Mutating a nanobody against a TonB C-terminal domain-containing protein

The target is a bacterial protein annotated as containing a TonB C-terminal domain.

Target sequence: MKKLICLVLLLLNGCIARYKDISRLPEYSSLIGKHYVLTSDMYISGVNAPPGYGSEIDYYKISPIHPTWSGPELISRHILSTNNILTVKNIRKCTNCPFEDRIEAVVTTHPYIPAINDVPVRIRLKYLFSADFAKQTD

Starting nanobody: EVQLVESGGGLVQAGGSLRLSCVASGIDFDSLGIAWYRQPPGNERDWVATIFPGGTSYADSVKGRFTVSRDNAKNTLYLQMNSLEPEDTATYYCWDLLSQIWGQGTLVTVSS

In silico complex, binder last:
Amino acid sequence: MKKLICLVLLLLNGCIARYKDISRLPEYSSLIGKHYVLTSDMYISGVNAPPGYGSEIDYYKISPIHPTWSGPELISRHILSTNNILTVKNIRKCTNCPFEDRIEAVVTTHPYIPAINDVPVRIRLKYLFSADFAKQTD
Amino acid sequence: EVQLVESGGGLVQAGGSLRLSCVASGIDFDSLGIAWYRQPPGNERDWVATIFPGGTSYADSVKGRFTVSRDNAKNTLYLQMNSLEPEDTATYYCWDLLSQIWGQGTLVTVSS
């Protein structure tokens, strides 16, 4: 049912991802408060939340993947350089993603935050776990 | 394509030790985060321990007796179980934190 609803929305308006905070689950809870230093430069992109037609930044996304194709939801794109430190605030799971279970960390960055205000900063957990992109520093 | 295969289960006397293995394929092992679960006969699966890049954690019932570790050369995660009790009797599973795929399980029986 939920996957069918998402597919219908993709045909008409695009899919609106829904996330559940899973920080309290015992298998994830020890990640909270951990510090990861970036070992490579990454993109940090300001995104307008779905439906994606506004001009404000609702969250930032950190990714090693260059956003070559972007719709109107991509408001800004910058480089977050090596040696920035990410602190894990919470872990969230996409509940309606049709092709894979997506696990993200919501983080704070230190010291580099260009023009970021009080909005969430998100990174896929797989990038924090990969030595190509990050290393735990606690 | 992601596969997790547990092994090392068997019959052991109370007070004994056993080491379980979880062999991973189809994913980058260096990035792997694994939770161990166990399912006692007739009961639900219970979380046992987690290992990820940067840390480990344990259920209160196993702290001090169980240790998780990894061997990157063999793409294998281990659960070392010491001071086993009959209450540790269960099918043990590994579970990938990122892909949320289960292994097939390995049975551990602890006799009094």

The site includes helix residues S30, L31, L125, K126 and F129, strand residues K34, K93, I103 and Q136, and loop residues P26, E27, Y28, D101 and S130. Both chains are numbered sequentially, without an antibody numbering scheme. All structures and binding effects described here are computed rather than measured. Each variant is compared with the parent, the best design up to that point.

1. L98F mutates a CDR3 leucine that rests against the target's L125, K126 and F129. Predicted affinity falls steeply, and the variant has no reliable bound structure. A broad, rigid ring probably fits this helical surface less well than leucine does.

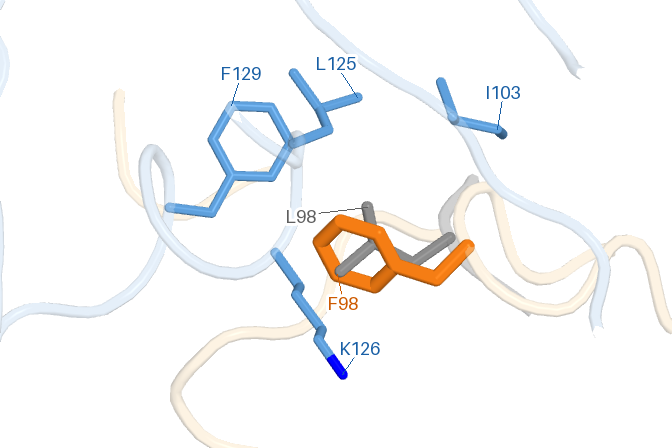
L98F near target I103, L125, K126 and F129, overlaid on the parent's pose, with the old side chain gray, the new one orange and target residues blue. Here and below, any dashes link polar atoms that lie close in one sampled model; the text goes by what most predictions agree on, which may be fewer bonds.

2. In T50V/F52M/Q100Y, CDR2's T50 hydrogen-bonds to the backbone of target E27, and F52 contacts target S30, L31 and F129. CDR3's Q100 hydrogen-bonds to target Y28 and K93 and lies against D101. The variant comes out far behind in the prediction, with its placement uncertain. Losing a hydroxyl, a CDR2 ring or an amide could each be costly, but the effects cannot be separated.

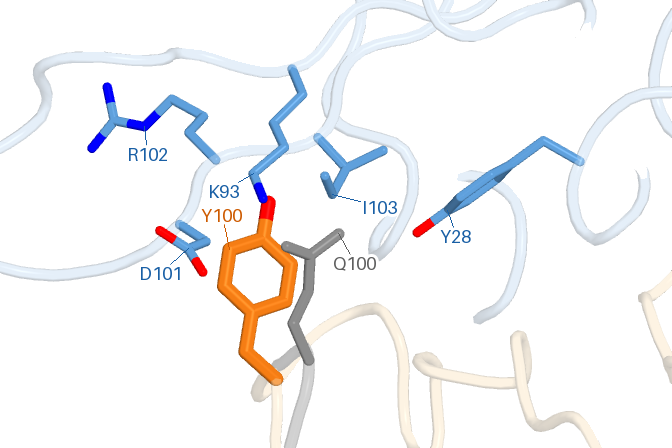
Q100Y, overlaid on the parent's pose, with target Y28, K93, D101, R102 and I103.

3. A35H/P53I/W95V alters each CDR. A35 grazes target E27, P53 meets target F129 and makes a backbone hydrogen bond to Y36, and W95 covers target E27 and Y28. The modelled interface deteriorates severely, leaving no trustworthy arrangement. Crowding by histidine, a reshaped CDR2 or a gap left by valine might be responsible.

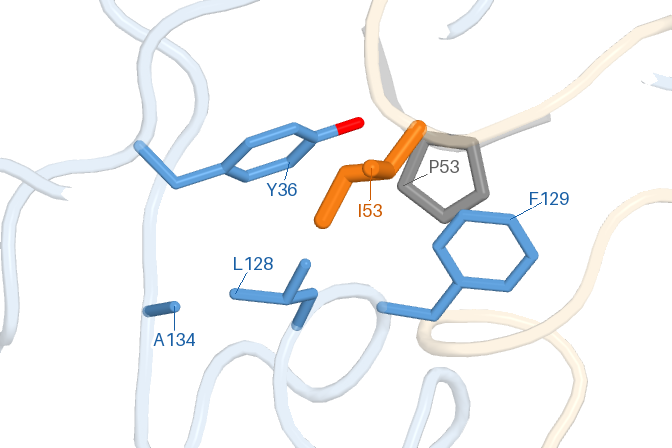
P53I, overlaid on the parent's pose, with target Y36, L128, F129 and A134.

4. G54S/G55F/L97I replaces two CDR2 glycines and a CDR3 leucine. G54 only brushes target K34 and Q136, G55 has no steady partner, and L97 contacts target Y28 through packing and a backbone hydrogen bond. Predicted affinity increases, and this variant becomes the parent. S54 now meets target Q136, F55 spreads across S30, L31, K34 and Q136, and I97 adds F129 while keeping Y28. Binder T50 stops packing against target E27, and binder F52 leaves target S30. The newly covered surface plausibly outweighs those losses, although no single mutation can take the credit.

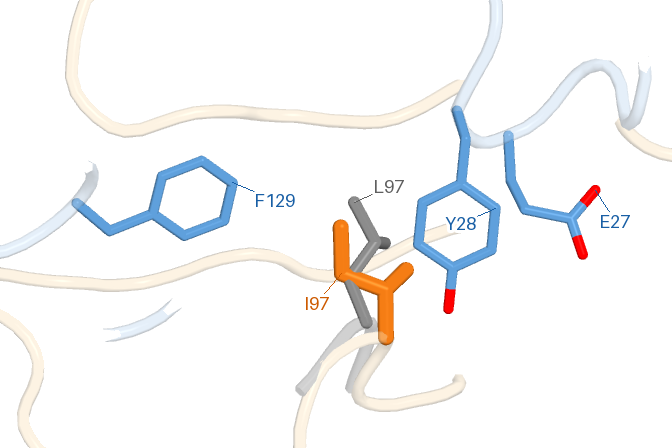
L97I with target E27, Y28 and F129.

5. D30Y/L32F/S57R works at the margins: CDR1's D30 and L32 skim target F129, and CDR2's S57 now only skims target S30. Predicted affinity decreases sharply, and no dependable complex emerges. Such light contacts explain little, though the larger side chains may crowd the interface or disturb the loops.

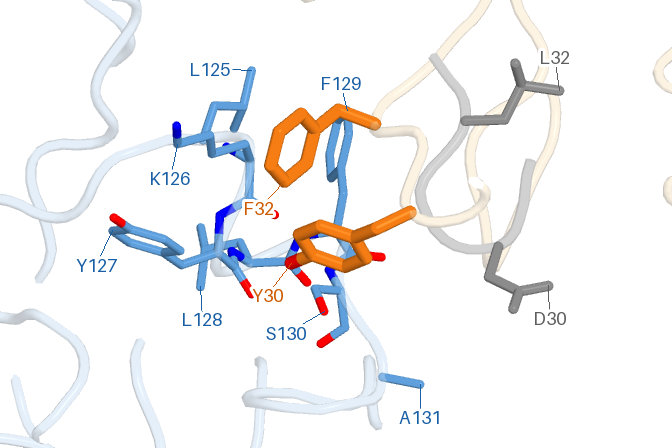
L32F and D30Y, overlaid on the parent's pose, with target residues L125 through A131.

6. F55R exchanges the CDR2 ring lying across target S30, L31, K34 and Q136 for arginine. This variant finishes well behind in the prediction and lacks a credible binding position. A positive charge probably sits poorly beside the target's nonpolar L31 and positive K34.

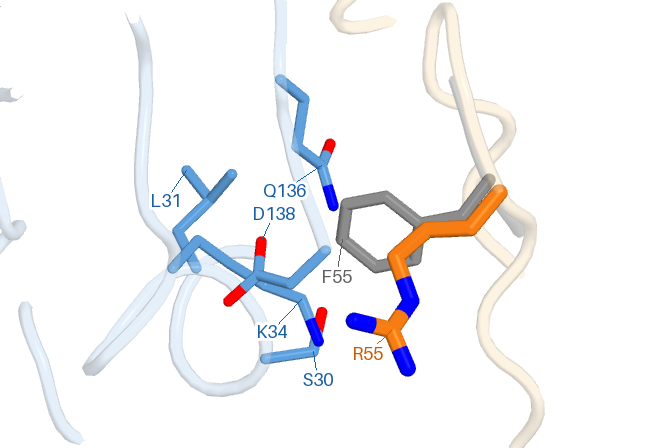
F55R, overlaid on the parent's pose, with target S30, L31, K34, Q136 and D138.

7. I97R changes the CDR3 residue that lies against target Y28 and F129, with its backbone hydrogen-bonded to Y28. Predicted affinity falls a long way, and the model cannot place the nanobody with confidence. The space by these rings likely suits a compact hydrocarbon better than a long, charged side chain.

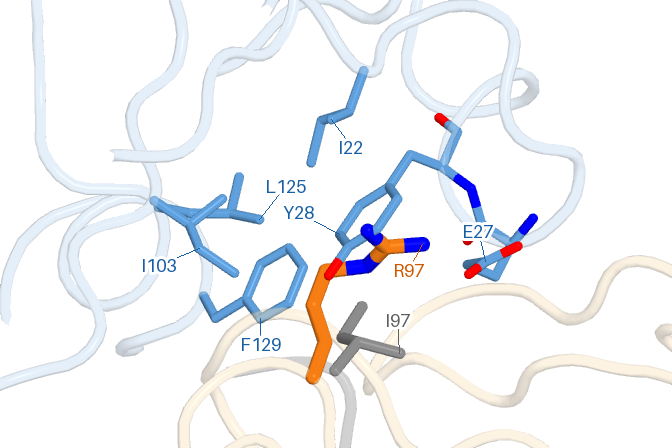
I97R, overlaid on the parent's pose, with target I22, E27, Y28, I103, L125 and F129.

8. F55M puts methionine in place of the ring contacting target S30, L31, K34 and Q136. Predicted affinity is essentially unchanged, and the parent keeps F55. Methionine retains S30, L31 and K34 but not Q136. Taken with the arginine result, this suggests that the patch accepts nonpolar bulk without requiring a ring.

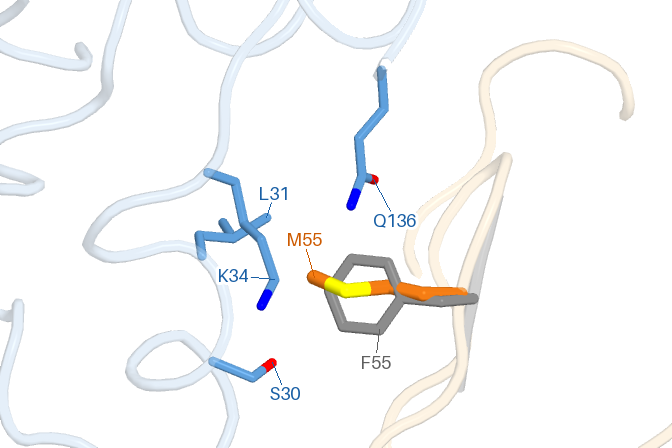
F55M with target S30, L31, K34 and Q136.

9. S31A removes the hydroxyl from a CDR1 serine that sits against target F129 and S130. The variant comes out ahead in the prediction, so A31 is carried forward. Its partners are the same, and the contacts alone do not explain the gain. Alanine may avoid the cost of partly burying a hydroxyl that has no hydrogen bond to the target.

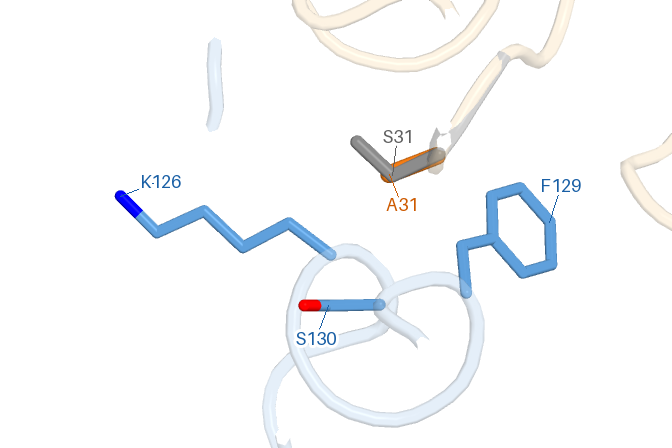
S31A with target K126, F129 and S130.

10. W95F shrinks the aromatic residue at the base of CDR3, which packs against target E27 and Y28. The modelled interface improves, and F95 joins the parent. The new ring only grazes E27, so added contact at this position cannot be the reason. Perhaps it leaves neighbouring residues more room to settle.

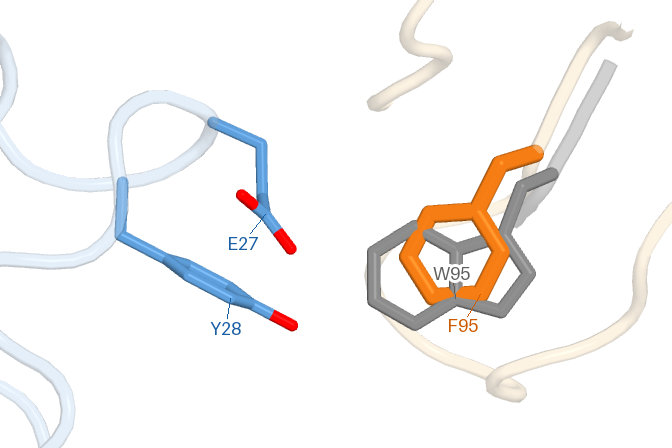
W95F with target E27 and Y28.

11. P53L replaces the CDR2 proline that touches target F129. Predicted affinity drops heavily, and the bound structure is unreliable. Proline restricts the backbone and may hold this loop in shape, an inference that also fits the earlier variant containing P53I.

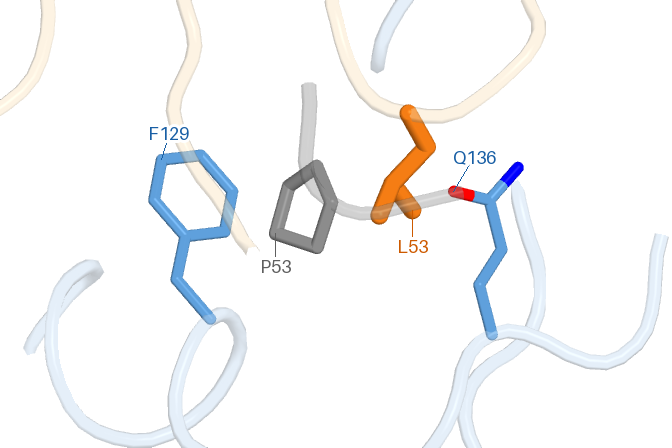
P53L with target F129 and Q136.

12. L98R introduces a charge where the CDR3 leucine meets target L125, K126 and F129. The prediction puts the variant far behind, without a convincing complex. Arginine would bring positive charge near K126 and give up leucine's nonpolar fit. Since phenylalanine also fares badly here, shape probably matters as well as polarity.

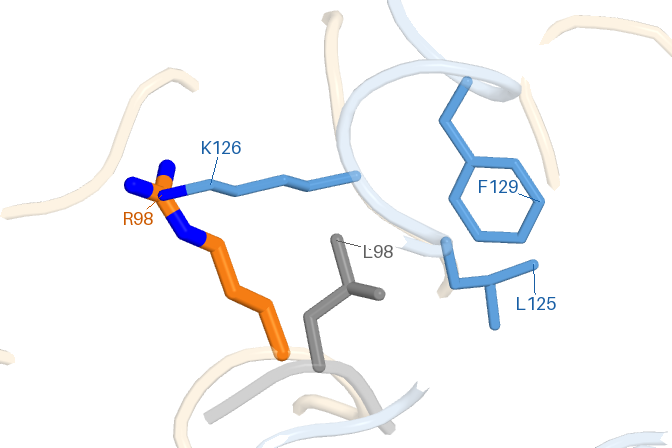
L98R, overlaid on the parent's pose, with target L125, K126 and F129.

13. I97Y mutates an isoleucine that now contacts target E27 as well as Y28 and F129, and still makes its backbone hydrogen bond to Y28. The modelled interface deteriorates greatly, and no binding position can be trusted. Tyrosine, like arginine, may be too large or too polar for a space that accommodates leucine and isoleucine.

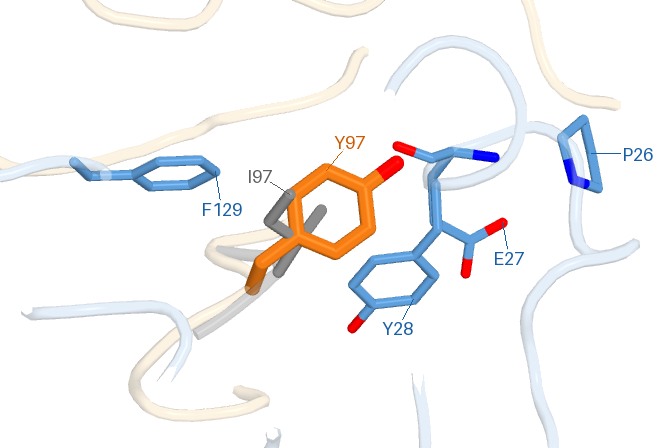
I97Y, overlaid on the parent's pose, with target P26, E27, Y28 and F129.

14. A31V/L98F/Q100D combines changes in CDR1 and CDR3. A31 touches target F129 and S130, L98 meets target L125, K126 and F129, and Q100 hydrogen-bonds to target Y28 and K93 beside D101. Predicted affinity decreases by a wide margin. V31 keeps its partners, and both F98 and binder I97 gain target I103. D100 forms a salt bridge with target K93, but loses the glutamine's bond to Y28 and brings negative charge close to D101. Binder I97 also loses its backbone bond to Y28, and both it and framework Y37 stop packing against target E27. Repulsion and a displaced CDR3 may contribute, and L98F is already unfavorable alone in the starting design.

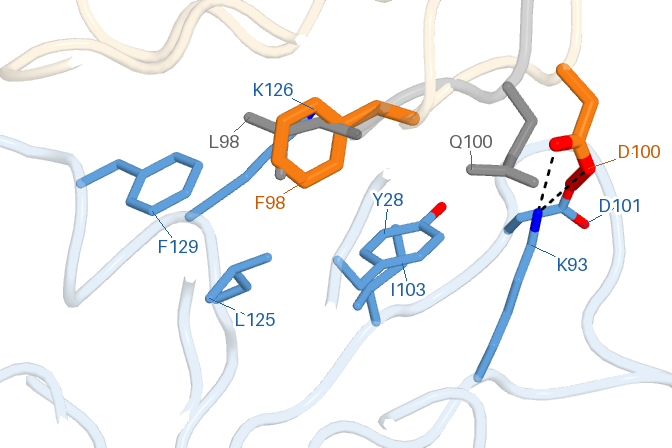
L98F and Q100D with target Y28, K93, D101, I103, L125, K126 and F129.

15. In A31R/L98M/S99G, A31 starts against target F129 and S130, L98 against target L125, K126 and F129, and CDR3's S99 in faint contact with target D101. The variant comes out far behind in the prediction. R31 gains a hydrogen bond to target S130 and a salt bridge with D132, while M98 and G99 keep the previous partners. However, both R31 and binder I97 lose target F129. Exposed polar bonds may be poor compensation for uncovering that ring, and glycine may loosen CDR3, but no mutation is isolated.

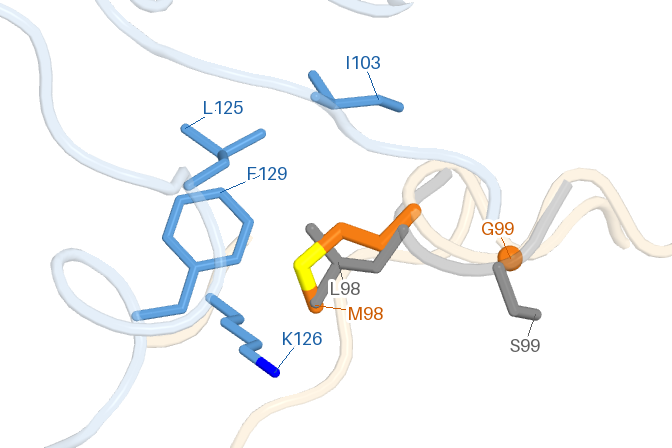
L98M and S99G with target I103, L125, K126 and F129.

The best design overall is variant 10, carrying S31A/G54S/G55F/W95F/L97I. Its interface is modelled with confidence, and its predicted affinity is far above that of the starting nanobody.

Final nanobody: EVQLVESGGGLVQAGGSLRLSCVASGIDFDALGIAWYRQPPGNERDWVATIFPSFTSYADSVKGRFTVSRDNAKNTLYLQMNSLEPEDTATYYCFDILSQIWGQGTLVTVSS

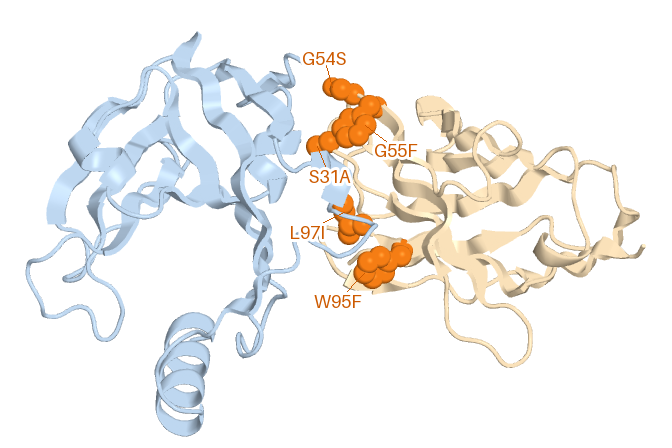
The final complex, with the target pale blue, the nanobody pale orange and side chains that differ from the start shown as orange spheres.

The predictions favor a binder that surrounds target F129 with closely fitting nonpolar side chains. These are alanine at 31, phenylalanine at 52, proline at 53, isoleucine at 97 and leucine at 98, which also covers target L125 and K126. Binder position 55 takes phenylalanine or methionine over target S30, L31 and K34, with S54 alongside at target Q136. At 95, phenylalanine is preferred to tryptophan.

Polar contacts complete the modelled interface. Framework Y37 and CDR2's T50 hydrogen-bond to target E27, while framework W47 lies against P26 and E27. The binder's I97 backbone bonds to target Y28, and neutral Q100 links Y28 and K93. These assignments come mainly from the structures, since Y37 and W47 are never mutated and T50, F52 and Q100 change only in combinations.

The predictions argue against arginine at 55, 97 or 98, tyrosine at 97, phenylalanine at 98 and leucine at 53. More tentatively, they disfavor negative charge beside target D101, and salt bridges gained at the expense of contact with target Y28 or F129.